The binder, a nanobody, covered a surface of Chloroflexota phosphoheptose isomerase formed by two helical stretches, a short loop and the tail near the C-terminus. All structures and binding effects described here were computed, not measured.

Target sequence: MDIRQYFATVQAVIDTVPYAAVDAVVDALMQAAQSGNTVYIFGNGGGAATATHFGCDLAKRTNVDGQPRFRVISLTDNNALMTALSNDISYDQVFAEQLEPLVRAGDVVIGISGSGNSRNVLNAITVAHDAGAVTVGFSGFDGGKLDAMVDLPVHVNHNDMAMVEDIHLMLEHAICEKLRALRLAAAEMPVVAELNA

Starting nanobody: DVQLVESGGGLVQAGGSLGLSCAASGTFLYYPYMGWYRQAPGKQREMVATSSSAGKTKYADSAKGRFTISRDNAKNTVYLQMNSLKPEDTAVYYCNYQTLTREGEGLAYWGQGTQVTVSS

Structure prediction before any mutation:
């Protein structure tokens, strides 16, 4: 596949994204920021890189003066903790073990798994569900178990891991751009007394 | 649909205190501004106090030092603590919630109002 054909295929797959589900993720994130709830994000490999990047974007790019800041933790950022949990317990538990003492009802928990079947992602989503968090799943391929488990499934229906990962990163960027736009609009919103003046 | 539920109004003697509350419910619960307004008989509705989602407050001159606005973002609830009440504070008090559509357009919601009467 040449590079131009690669992007032509990505463009066609983007047209099939469940944008109503993406809008629901934007709503959940806006509500979490207002309510003081925490956002947790995690995944493996390219999904881990996207989780770190999404956390960075939520913590910084979405900041607007006078708007409540996101509380966000990417569970892929502490390499010492990742290796300790993997060595002492198992890699299957690396996200669940981090999440369990932290997660509260109303938090937003985002698992990223291209196959939808990564055991460490699924185990952490179970912890989140049991705690009463809003669960979000970014998946590819057939969606796997992840797509069926979460409250807000974001399924990229395509059988190429690189293209799925590209689109997951594009979606987190687009979500953050939308969040920033809404928060800028809120900051520019006149108080009602000033509207009547 | 957003529904605002007010409580806490009533009759109080001059110099007394009264606490108002207003809670919002609905399918989309993001409110950049919550506030309290009042309307006395024969007068226009006036701002009493507002609070941003980040906790920035603004007060009318007539309320400063006597009234305190607060909000609980987790419950989408706004409060007005009114101390050292005067007969001129007698009015219908309205809560106001300002929100955005997904397109970023501003919308305002108003409560039904609660009567506050301050006797001399």
């Amino acid at each position: 596949m040449d590079i131009r054909q690669y992007f032509a295929t990505v463009q066609a797959v983007i047209d099939t994204v469940p944008y109503a589900a993406v809008d629901a993720v934007v709503d959940a994130l806006m509500q979490a920021a207002q309510s003081g709830n925490t956002v947790y994000i995690f995944g493996n490999g390219g999904g881990a890189a996207t989780a770190t990047h999404f956390g960075c974007d939520l913590a910084k790019r979405t900041n607007v003066d006078g708007q409540p800041r996101f509380r966000v933790i990417s569970l892929t950022d502490n390499n010492a903790l990742m290796t300790a949990l993997s060595n002492d317990i198992s890699y299957d538990q690396v996200f669940a073990e981090q999440l369990e003492p932290l997660v509260r009802a109303g938090d937003v928990v985002i698992g990223i798994s291209g196959s939808g079947n990564s055991r460490n992602v699924l185990n952490a989503i179970t912890v989140a569900h049991d705690a009463g968090a809003v669960t979000v799943g970014f998946s590819g391929f057939d969606g796997g178990k992840l797509d069926a488990m979460v409250d807000l499934p974001v399924h990229v229906n395509h059988n190429d891991m690189a293209m799925v990962e590209d689109i997951h990163l594009m979606l987190e960027h687009a979500i953050c751009e939308k969040l920033r736009a809404l928060r800028l609009a809120a900051a520019e919103m006149p108080v009602v007394a000033e509207l009547n003046a | 649909d957003v529904q605002l539920v007010e409580s806490g109004g009533g009759l109080v003697q001059a110099g007394g205190s009264l606490g108002l509350s207003c809670a919002a419910s609905g399918t989309f619960l993001y409110y950049p501004y919550m506030g309290w307004y009042r309307q006395a008989p024969g007068k226009q509705r006036e701002m009493v106090a507002t609070s941003s989602s980040a906790g920035k407050t603004k007060y009318a001159d007539s309320a400063k030092g006597r009234f305190t606005i607060s909000r609980d973002n987790a419950k989408n609830t706004v409060y007005l603590q009114m101390n050292s009440l005067k007969p001129e504070d007698t009015a219908v008090y309205y809560c106001n919630y300002q929100t955005l559509t997904r397109e970023g357009e501003g919308l305002a919601y108003w409560g039904q109002g609660t009567q506050v009467t301050v006797s001399s």

Numbering is sequential along each chain, not by an antibody scheme. CDR1 lay against target M30, Q31 and Q34 and reached the tail at M189 and V191. CDR2 met target Q67 and P68, while CDR3 spanned target D23, D27 and the stretch from K178 to V192. Each candidate carried replacements in the incumbent, the best nanobody so far.

## Candidate 1

N96V+L100V+G104P altered CDR3, where L100 rested on target A185, A186 and M189, and the other two made only glancing contact. Predicted affinity decreased greatly. No reliable binding mode emerged, and the effect of shortening L100 could not be separated from the rest.

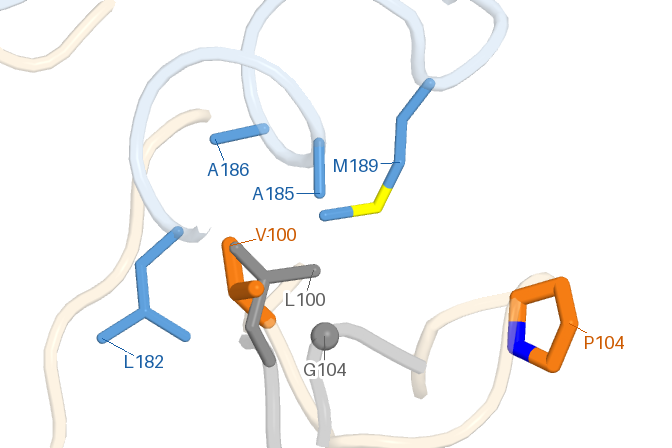
L100V and G104P near target L182, A185, A186 and M189, with old side chains gray, new ones orange and target residues blue. Only one of the repeated predictions is pictured each time, with dashes for its possible hydrogen bonds; the text goes by what most predictions agree on, which may be fewer bonds.

## Candidate 2

In Y33H+S53Y+R102Y, Y33 had touched target M189 and V191, and S53 target P68. R102 had contacted target D23, salt-bridged D27 and made a backbone hydrogen bond to K178. This candidate was expected to be a much weaker binder. It could not be placed confidently, leaving the cause unresolved.

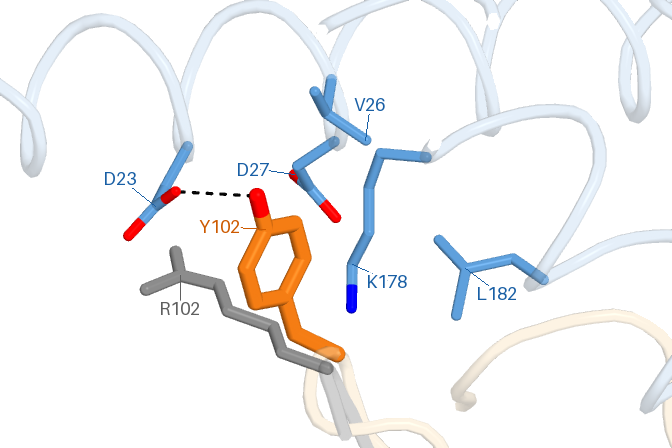
R102Y with target D23, V26, D27, K178 and L182.

## Candidate 3

Y30Q replaced a CDR1 tyrosine that lay on target M30 and Q34 and hydrogen-bonded to Q67. It was predicted to be very harmful. No dependable complex resulted, suggesting that glutamine, although able to hydrogen-bond, could not supply the ring's broad packing surface.

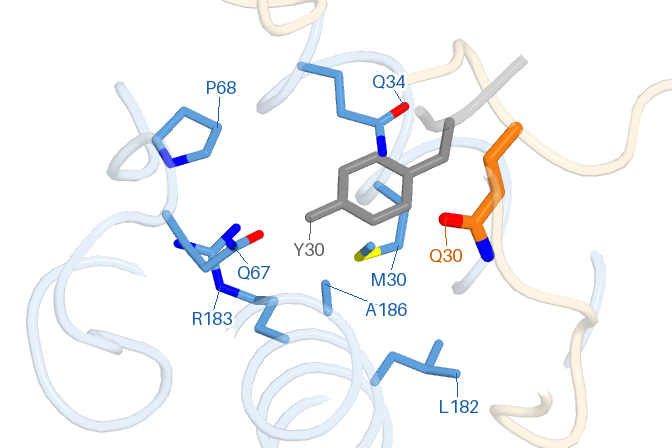
Y30Q among target M30, Q34, Q67 and their neighbors.

## Candidate 4

R102D reversed the charge of the CDR3 residue paired with target D27. Predicted affinity decreased sharply. The binding mode became uncertain, plausibly because target D23 and D27 repelled the new carboxylate.

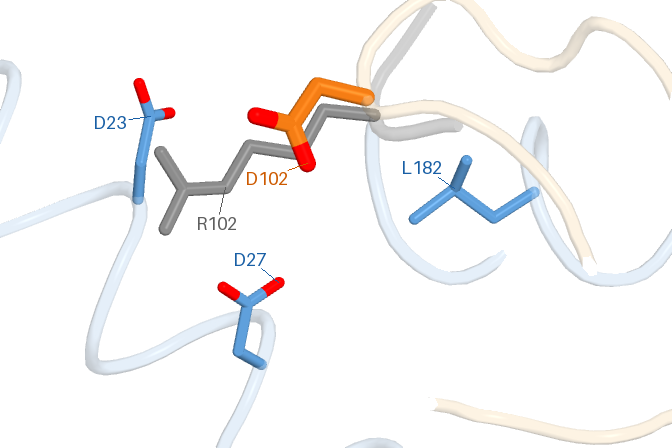
R102D with target D23, D27 and L182.

## Candidate 5

T101L changed a CDR3 threonine that only grazed target L182. The result was expected to be a far weaker binder. It had no trustworthy placement, a loss that threonine's scant contact did not explain.

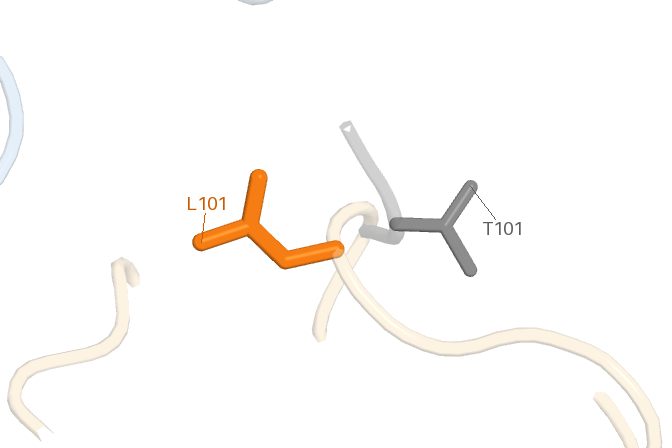
T101L laid onto the incumbent's pose, with no target residue close enough to draw.

## Candidate 6

R102N put a neutral amide in place of the arginine beside target D23, D27 and K178. It was predicted to be harmful, though less so than aspartate. Placement was again uncertain; asparagine presumably forfeited the salt bridge without adding repulsion.

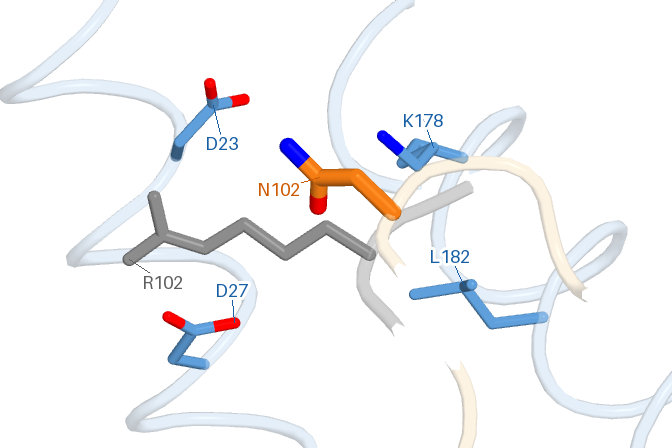
R102N with target D23, D27, K178 and L182.

## Candidate 7

P32V replaced a CDR1 proline that sat on target A186. Predicted affinity increased, and this became the incumbent. Valine touched both target A186 and M189, and binder Q98 gained contact with target V191, though L29 lost its backbone hydrogen bond to target Q34. The added nonpolar packing probably helped.

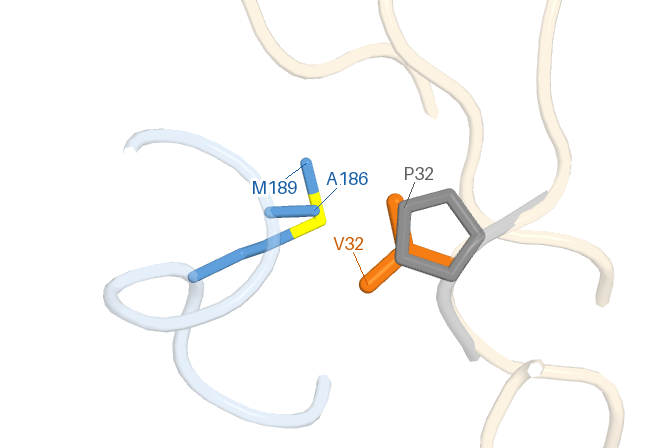
P32V beside target A186 and M189.

## Candidate 8

Before F28L+Y31I+A54G, F28 skimmed target Q31, Y31 met target Q34 through packing and a backbone hydrogen bond, and A54 touched target P68. The combination was predicted to be helpful and was carried forward. L28 stayed peripheral, I31 kept only the hydrogen bond, and G54 brushed target G66 and P68. These lighter contacts did not account for the gain.

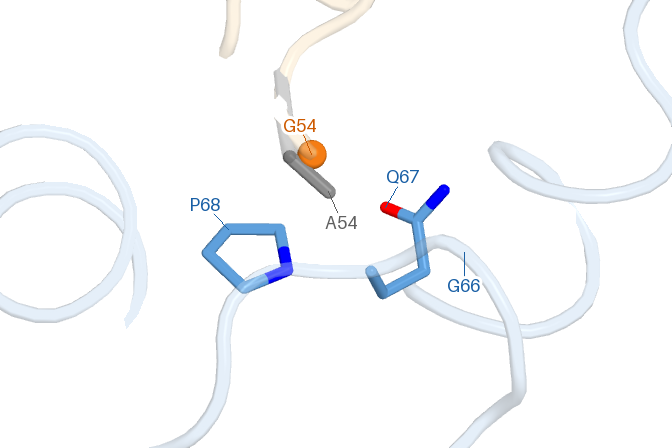
A54G beside target G66, Q67 and P68.

## Candidate 9

Y33V removed a CDR1 ring that covered target M189 and V191 and hydrogen-bonded to the M189 backbone. Predicted affinity decreased. Valine held no stable contact, and binder Q98 lost its hydrogen bonds to the backbone of target P190 and V192. Tyrosine's reach seemed to help position the tail.

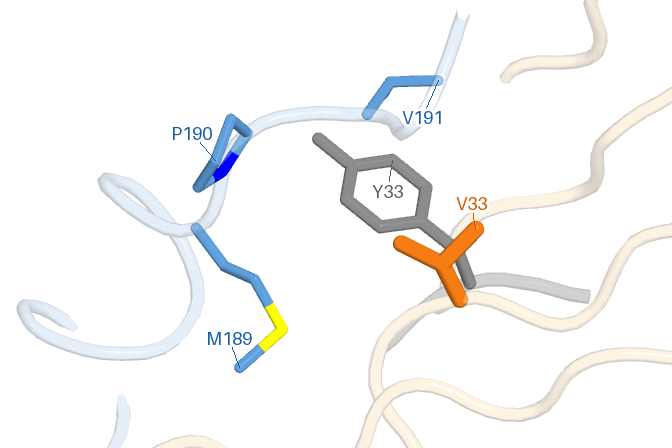
Y33V with target M189, P190 and V191.

## Candidate 10

L29A+S53N+T99N+R102V changed L29 on target D27, S53 on target P68, T99 at the fringe of target M189, and the salt-bridging arginine. The set was predicted to be harmless, but the incumbent stayed. A29 and N99 made little contact, while N53 touched target Q34 and P68 and hydrogen-bonded to Q67. V102 lay against target D23, V26 and D27, retaining the backbone bond to K178. The new contacts may have offset the lost salt bridge.

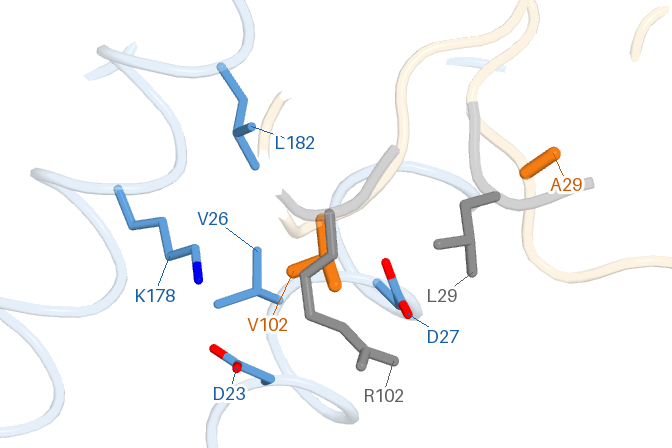
R102V and L29A with target D23, V26, D27, K178 and L182.

## Candidate 11

Y30Q+R102F+E103Y replaced the ring on target M30, the arginine at target D27 and a glutamate just reaching target K178. A much weaker binder was expected. No clear binding mode remained, and Y30Q, damaging by itself, may have sufficed.

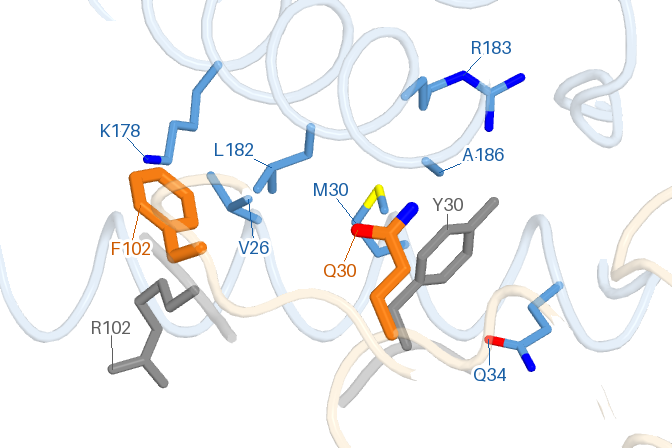
R102F and Y30Q laid onto the incumbent's pose, near target V26, M30, Q34 and K178.

## Candidate 12

Y30T+R102N+G104M changed the same tyrosine and arginine, plus a glycine lightly touching target L182 and A185. Predicted affinity decreased steeply. The complex could not be modelled with confidence, in keeping with the earlier Y30Q and R102N results.

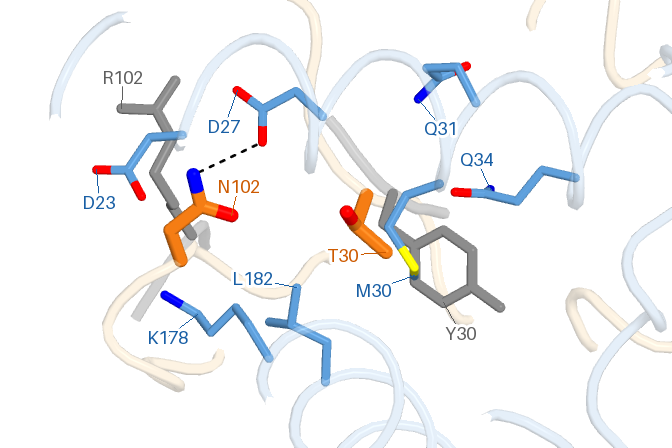
Y30T and R102N near target D23, D27, M30 and Q34.

## Candidate 13

G106P replaced a CDR3 glycine that scarcely met target M189. Predicted affinity was essentially unchanged, and the incumbent stood. Proline settled against that methionine, apparently for little net benefit.

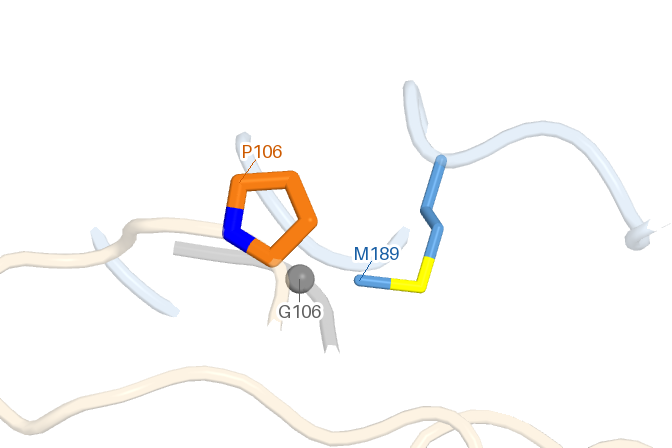
G106P beside target M189.

## Candidate 14

L29I+Y33L+L100F+E103R altered L29 on target D27, Y33 on the tail, L100 on target A185, A186 and M189, and E103 at the edge of target K178. It was predicted to be severely harmful. No credible placement survived. Losing tyrosine or crowding the helix with phenylalanine could have contributed.

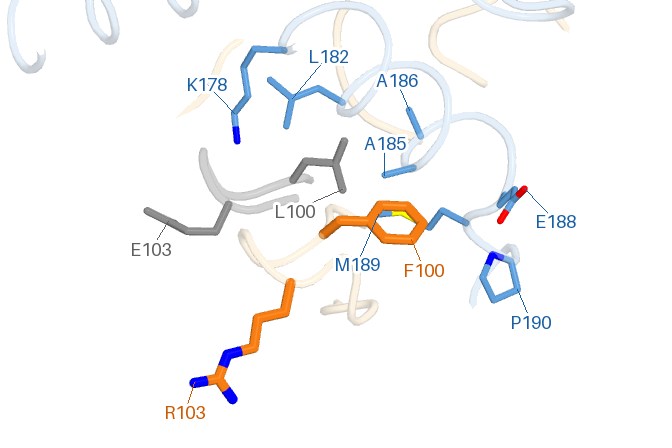
L100F and E103R laid onto the incumbent's pose, near target K178, A185, A186 and M189.

## Candidate 15

In L28F+S53A+G106P+A108D, S53 had rested on target P68, while L28, G106 and A108 grazed target Q31, M189 and V192, respectively. It was expected to be a stronger binder and became the incumbent. The restored F28 made a backbone hydrogen bond to target Q31, A53 kept target P68, P106 met target M189, and D108 remained marginal. Binder L100 shifted toward target L182. No replacement could be credited individually, and G106P alone had been neutral.

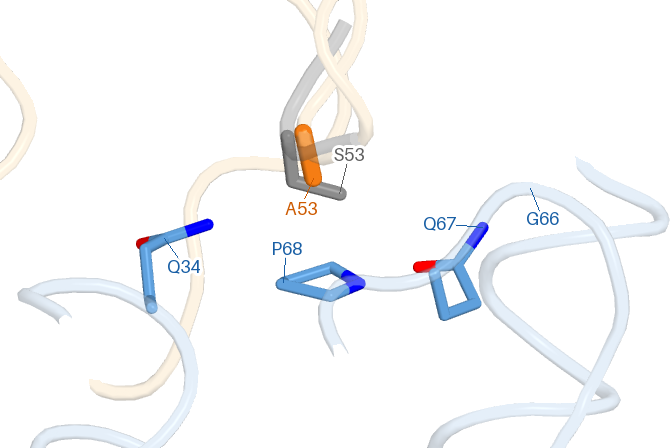
S53A with target Q34, G66, Q67 and P68.

## Candidate 16

Y30H+Y33F+A53I+D108E changed both interface tyrosines of CDR1, hydrogen-bonded to target Q67 and M189, along with A53 on target P68 and the marginal D108. Predicted affinity decreased. H30 touched target M30 and L182, F33 target P190 and V191, and I53 target Q34 and P68; E108 stayed peripheral. Both tyrosine hydrogen bonds vanished, a plausible cause that was not isolated.

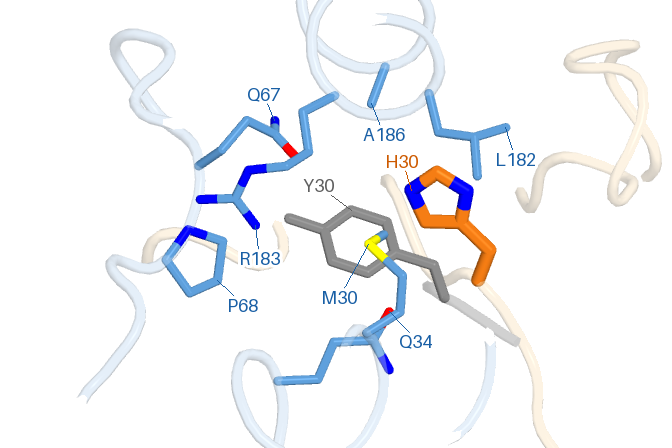
Y30H near target M30, Q34, Q67 and L182.

## What the predictions favored

Candidate 15 was the best overall and was expected to be a far stronger binder than the start. It carried Y31I+P32V+S53A+A54G+G106P+A108D.

Final nanobody: DVQLVESGGGLVQAGGSLGLSCAASGTFLYIVYMGWYRQAPGKQREMVATSSAGGKTKYADSAKGRFTISRDNAKNTVYLQMNSLKPEDTAVYYCNYQTLTREGEPLDYWGQGTQVTVSS

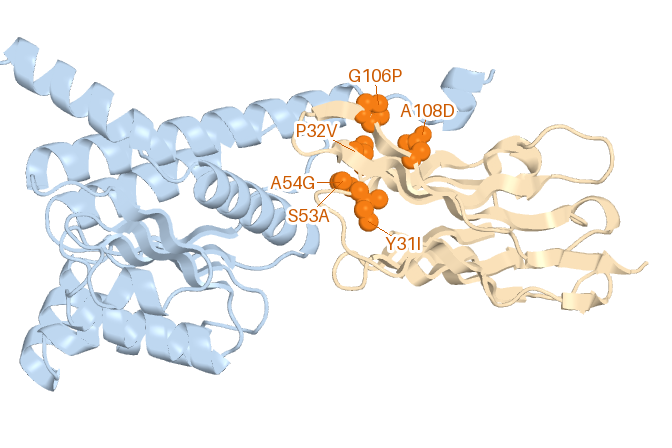
The final complex, with the target pale blue, the binder pale orange and side chains differing from the start as orange spheres.

The predictions favored tyrosine at binder position 30, covering target M30 and Q34 and bonding to Q67, and at 33, holding the tail together with Q98's hydrogen bonds to the target backbone. They preferred valine to proline at 32, against target A186 and M189. Small residues at 53 and 54 beside the target loop, and leucine at 100 on the helix, fitted well but were varied only in combinations. Binder Y37, M47, K58 and W110, never varied, met target V192 to E194.

At binder 102, the predictions favored arginine facing the acidic target D23 and D27, though valine was tolerated alongside other replacements. They argued against aspartate or asparagine there, leucine at 101, and smaller, nonaromatic side chains at 30 or 33.